# Substitutions in a nanobody designed against a 2Fe-2S ferredoxin-type protein

The target is a 2Fe-2S ferredoxin-type domain-containing protein from saccharomyceta.

Target sequence: MHGHLHKPKPGEELHVTFITKDGGQQTFEVAEGDNILDIAQAHGLDMEGACGGSCACSTCHVIVDPDFYDEIPEPDDDENDMLDLAFGLTETSRLGCQVKMSKELDGIRVALPAMTRNLQLKDFN

Starting nanobody, numbered sequentially: DVQLVESGGGLVQAGGSLRLSCAASGFTISNFYMYWGRQAPGKGREWVSGIEGSDGSTYYASSVKGRFTISRDNAKNTLYLQMNNLKPEDTALYYCATTVIRYDGVLQFQIYWGQGTQVTVSS

All structures and outcomes described here are computed, and none rests on a binding measurement.

## Round 1: Y35E/I111N

Y35E/I111N is predicted to be tolerated, leaving the nanobody about level with the start. In CDR1, Y35 lies against target R109, whereas E35 forms a salt bridge with it. In CDR3, N111 exchanges the isoleucine's contact with target P66 for a hydrogen bond to D65 and contact with D67. The polar pairings may simply offset the lost packing, and the starting design is kept.

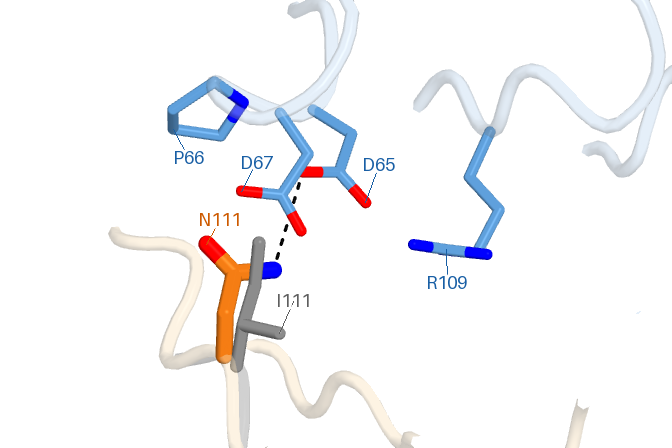
I111N, with the old side chain in gray, the new one in orange and target D65, P66, D67 and R109 in blue. Only one of the repeated predictions is pictured each time, with dashes for its possible hydrogen bonds; the description keeps to bonds found in a majority of the models.

## Round 2: Y33K/F109V

Computed binding goes down sharply with Y33K/F109V. Beforehand, Y33 in CDR1 touches target Q25 and R109, while F109 in CDR3 nestles among target I19, I63 to P66, V110 and A111. The variant cannot be placed reliably on the target. Valine is probably too small for this largely hydrophobic patch, although Y33K may share responsibility.

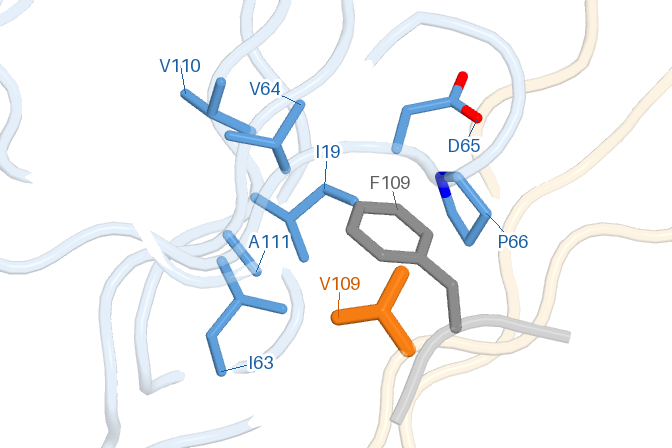
F109V among target I19, I63 to P66, V110 and A111.

## Round 3: R102D/L107P

R102D/L107P outperforms the start in silico, and both CDR3 substitutions are carried forward. Position 102 makes no lasting target contact as either residue. L107 meets target I63, A111 and P113, whereas P107 meets I63 and T90. Nearby, binder I101 gains target I63 and binder Y103 gains T20 and K21, although some contacts lapse, including that of binder Y33 with target R109. Proline may hold the loop in a shape that serves its neighbors, but its effect cannot be separated from the charge reversal.

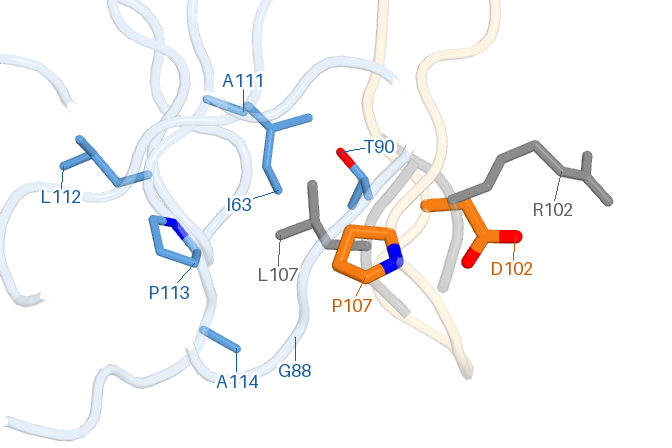
R102D/L107P with target I63, T90 and A111 to A114.

## Round 4: F109H/I111E

F109H/I111E is predicted to be severely damaging relative to the best design so far. Binder F109 fills the patch around target I63, and I111 only grazes target D65, P66 and D67; once both are replaced, no dependable binding mode emerges. A polar ring on a hydrophobic surface and a carboxylate near aspartates are both plausible liabilities.

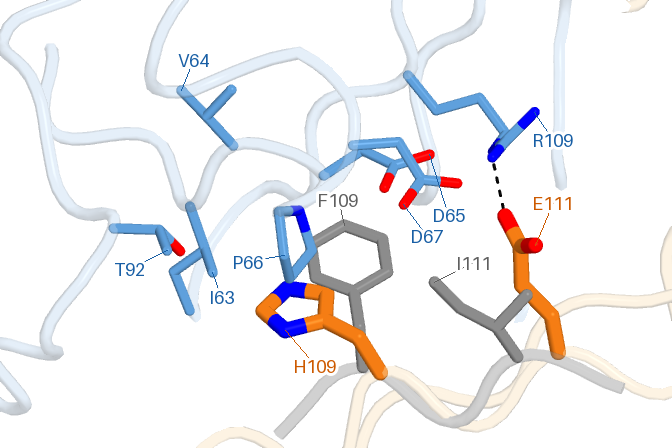
F109H/I111E beside target I63 to D67 and R109.

## Round 5: E52Y

E52Y is computed to be unfavorable. In CDR2, E52 hydrogen-bonds to the backbone of T27 in a target strand. Y52 instead rests on target Q25 and bonds to its backbone, while binder Y103 loses target T20. The long aromatic side chain may be unable to preserve a useful link to target T27.

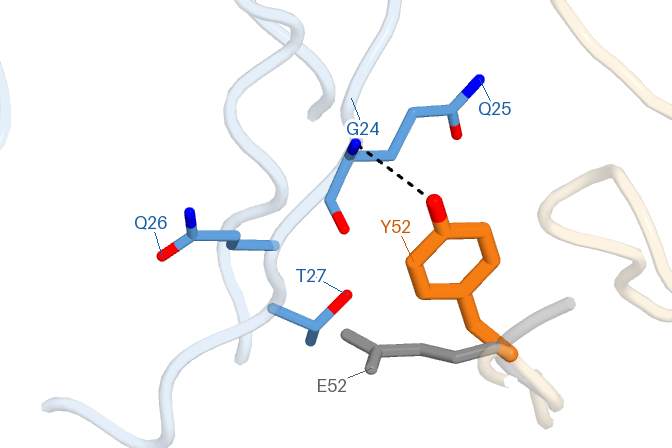
E52Y next to target G24, Q25, Q26 and T27.

## Round 6: F109Y

F109Y underperforms in silico. The tyrosine keeps the phenylalanine's contacts with target I63 to P66 and hydrogen-bonds to the backbone of I63 and A111, but no longer packs against I19, R109, V110 or A111. Accommodating the hydroxyl seems to cost more in nonpolar fit than the new bonds return.

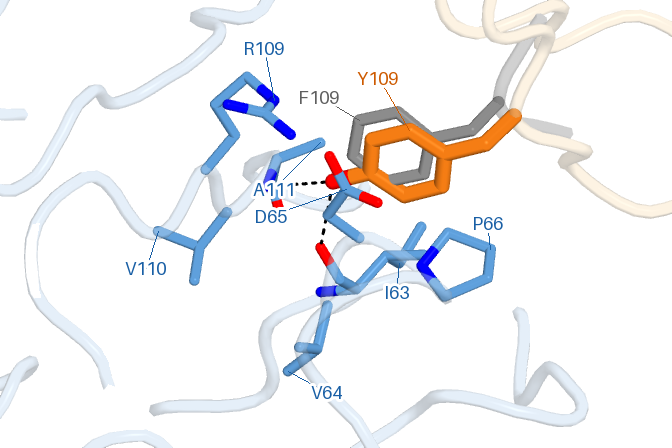
F109Y with target I63 to P66 and R109 to A111.

## Round 7: Y103V

Y103V is predicted to be very harmful. In CDR3, Y103 lies against target T20, K21, P113 and A114 and hydrogen-bonds to the backbone of L112. With valine, the modelled complex becomes uncertain. A short branched side chain presumably cannot span these target segments, which suggests that the tyrosine is an anchor.

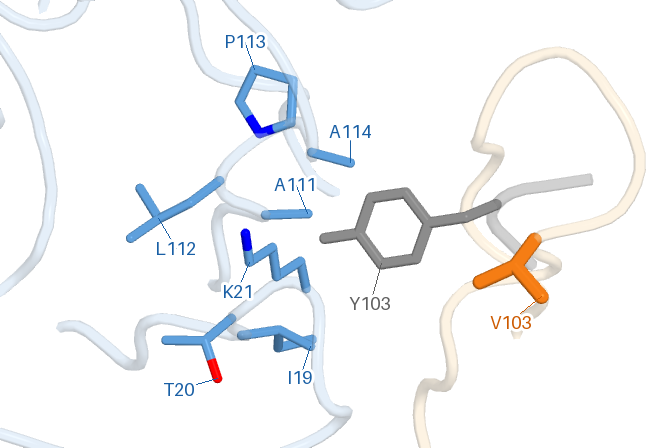
Y103V with target I19 to K21 and A111 to A114.

## Round 8: V106E

V106E is predicted to be harmless, but brings no clear gain and is not retained. V106 in CDR3 touches target T90, whereas E106 only brushes L89 and T90. Elsewhere, binder E52 and K65 gain polar links to target T27 and E13, respectively, and binder Y103 loses target T20. Position 106 appears peripheral enough to accept a charge.

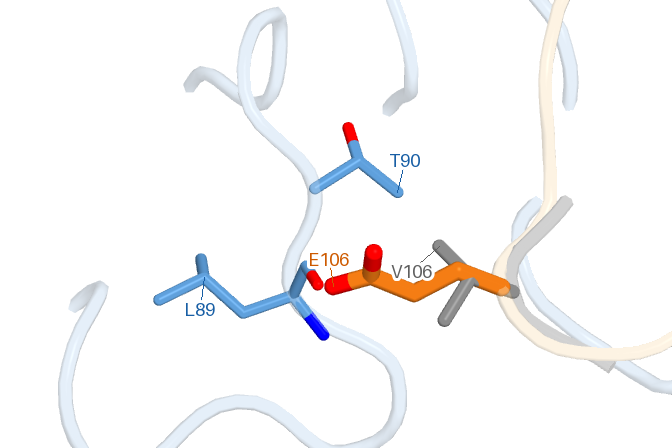
V106E near target L89 and T90.

## Round 9: T99F/F109H

With T99F/F109H, computed binding goes down steeply. T99 in CDR3 normally leans on target R109, and binder F109 occupies the hydrophobic patch; the variant's placement is too uncertain to assign contacts. F109H is shared with round 4 and is therefore a likely contributor, though crowding by F99 cannot be excluded.

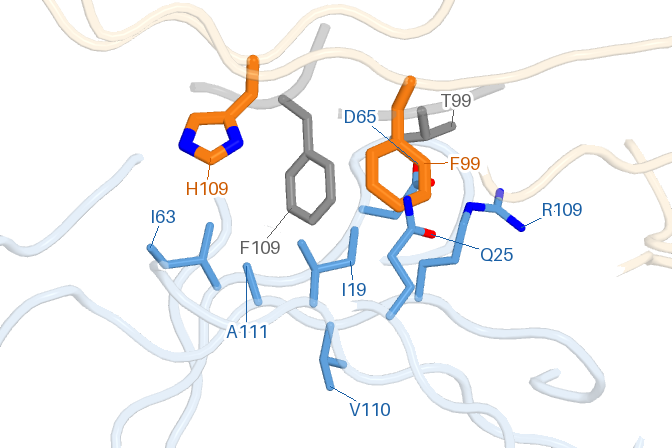
T99F/F109H laid onto the earlier design's pose, with target I19, Q25, I63, D65 and R109.

## Round 10: Y103I

Y103I is computed to be strongly unfavorable. Isoleucine leaves the tyrosine's site around target K21 and P113 and touches N118 and Q120 instead. Binder V2, F27 and F32 pick up target F124, while binder I101 and P107 lose target I63 and T90, respectively. Contacts with the target's C-terminal stretch apparently do not compensate, and hydrophobicity alone seems insufficient at position 103.

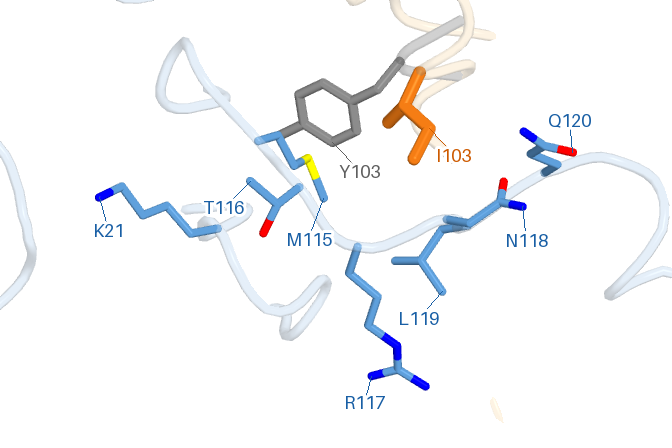
Y103I with target K21 and M115 to Q120.

## Round 11: E52H/V106Y

E52H/V106Y leaves computed binding about unchanged and is not carried forward. H52 replaces the glutamate's bond to the target T27 backbone with another hydrogen bond to T27, and lies along Q25 to T27. Y106 gives up target T90 and merely skims G88 and L89. Unlike Y52, H52 stays linked to target T27, which may explain why it is accepted in this pair.

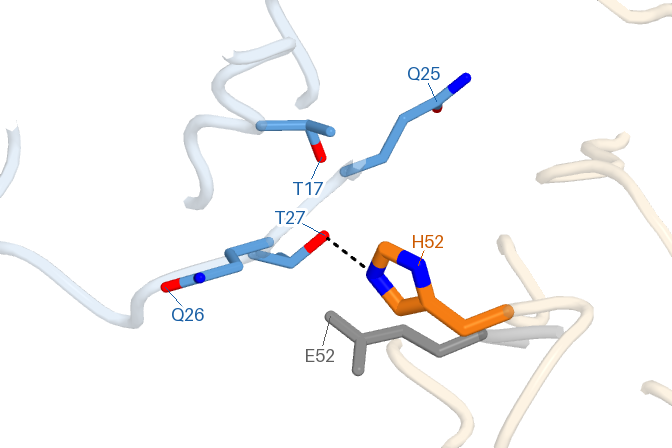
E52H beside target T17, Q25, Q26 and T27.

## Round 12: F109A

F109A underperforms by a wide margin in silico. It removes the ring that covers target I19, I63 to P66 and R109 to A111, and no trustworthy arrangement of the complex remains. As a single substitution, it isolates the importance of binder F109, most likely as a hydrophobic anchor.

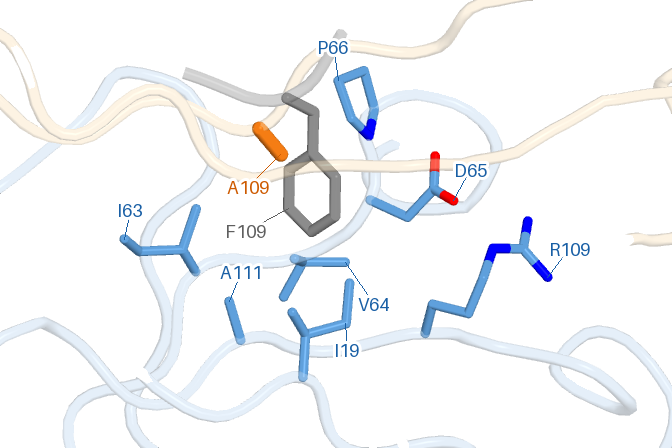
F109A among target I19, I63 to P66, R109 and A111.

## Round 13: I101T/Y103F

I101T/Y103F is predicted to be damaging. I101 in CDR3 contacts target I63 and A111, whereas T101 scarcely reaches I19. F103 touches target G23 in place of the tyrosine's whole site, including the bond to the L112 backbone. Binder Y35 and E52 also lose their hydrogen bonds to target R109 and T27. Either the smaller, polar residue at 101 or the missing hydroxyl at 103 could account for the decline.

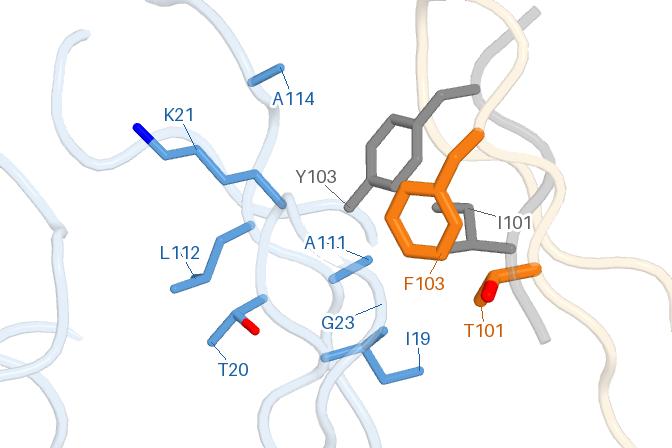
I101T/Y103F with target I19 to K21, G23, A111 and L112.

## Round 14: I111H

I111H is predicted to be advantageous and joins the best design so far. Isoleucine only grazes the target loop from D65 to D67, whereas histidine sits against D65 and hydrogen-bonds to it. Binder Y33, E52 and K65 gain polar links to target Q25, T27 and E13, respectively, while binder Y60 loses its bond to H15 and Y103 its contact with T20. A hydrogen-bond donor plausibly suits this acidic loop, although N111 also bonds to target D65 in round 1, with no net gain alongside Y35E.

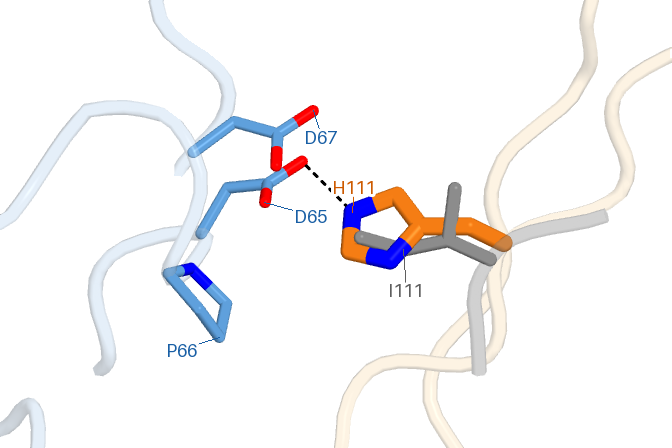
I111H beside target D65, P66 and D67.

## Round 15: Y35E/Y59E

Y35E/Y59E is computed to be highly unfavorable. Binder Y35 contacts and hydrogen-bonds to target R109, while Y59 in CDR2 covers target H15, T27 and E29 and bonds to the T27 backbone. The variant finds no convincing position on the target. Because Y35E is tolerated in the different setting of round 1, suspicion falls on Y59E, which removes a ring and brings negative charge near target E29, but it is not tested alone.

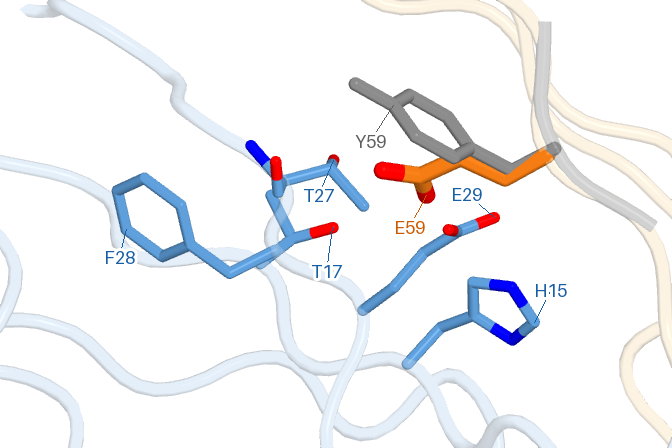
Y59E laid onto the earlier design's pose, with target H15, T17, T27, F28 and E29.

## Round 16: I101F

Computed binding goes up with I101F, which is retained. At this stage I101 touches only target A111, whereas F101 reaches I63 as well. Binder Y103 regains target T20 and adds hydrogen bonds to the backbone of I19 and K21, while binder V106 and P107 lose contacts. The larger ring may fill the hydrophobic surface more fully and help seat the nearby tyrosine.

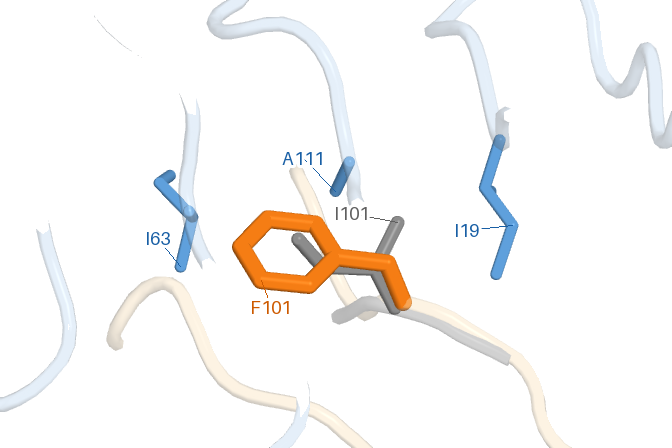
I101F with target I19, I63 and A111.

## Round 17: F101L/Y103E

F101L/Y103E is predicted to be severely harmful. The nanobody shifts on the target, and L101 meets target I19 and G23 instead of I63 and A111. E103 keeps none of the tyrosine's packing or backbone bonds, and binder F109 loses target V110 and A111. The result agrees with the other replacements of Y103, although F101L may contribute.

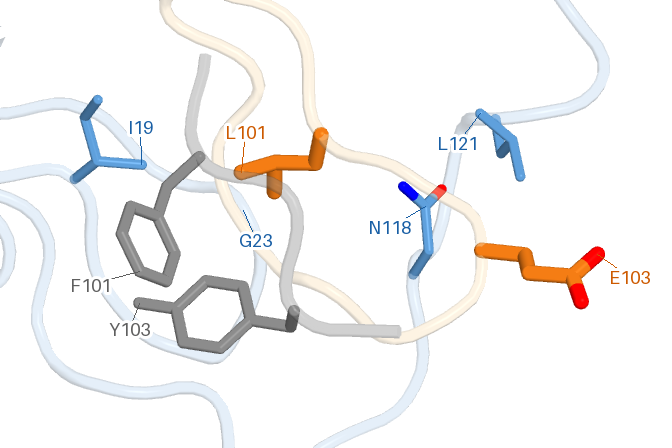
F101L/Y103E, with the old binder laid onto the new pose, near target I19, G23, N118 and L121.

## The best design and what the target favors

The best design overall carries I101F/R102D/L107P/I111H. It far outperforms the start in silico, and its interface is predicted with confidence.

Final sequence: DVQLVESGGGLVQAGGSLRLSCAASGFTISNFYMYWGRQAPGKGREWVSGIEGSDGSTYYASSVKGRFTISRDNAKNTLYLQMNNLKPEDTALYYCATTVFDYDGVPQFQHYWGQGTQVTVSS

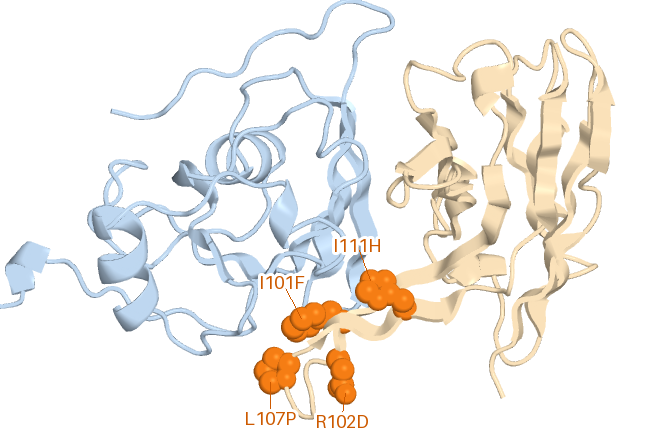
The final complex, with the target in pale blue, the binder in pale orange and the side chains that differ from the start as orange spheres.

The predictions favor an interface carried by aromatic residues in CDR3. Phenylalanine at binder position 109 covers the patch around target I19, I63 and A111, and another at 101 extends that packing. Tyrosine at 103 combines ring contacts with hydrogen bonds to the target backbone at I19, K21 and L112. Histidine at 111 suits target D65, while binder D102 and P107 are supported only as a pair.

Outside CDR3, the models favor a residue at 52 that hydrogen-bonds to target T27 and, less certainly, tyrosine at 59. Binder position 106 appears permissive. The changes to avoid are shrinking F109 or making it more polar, replacing Y103 with an aliphatic residue, placing tyrosine at 52 and, on the evidence of paired substitutions only, introducing glutamate at 59, 103 or 111.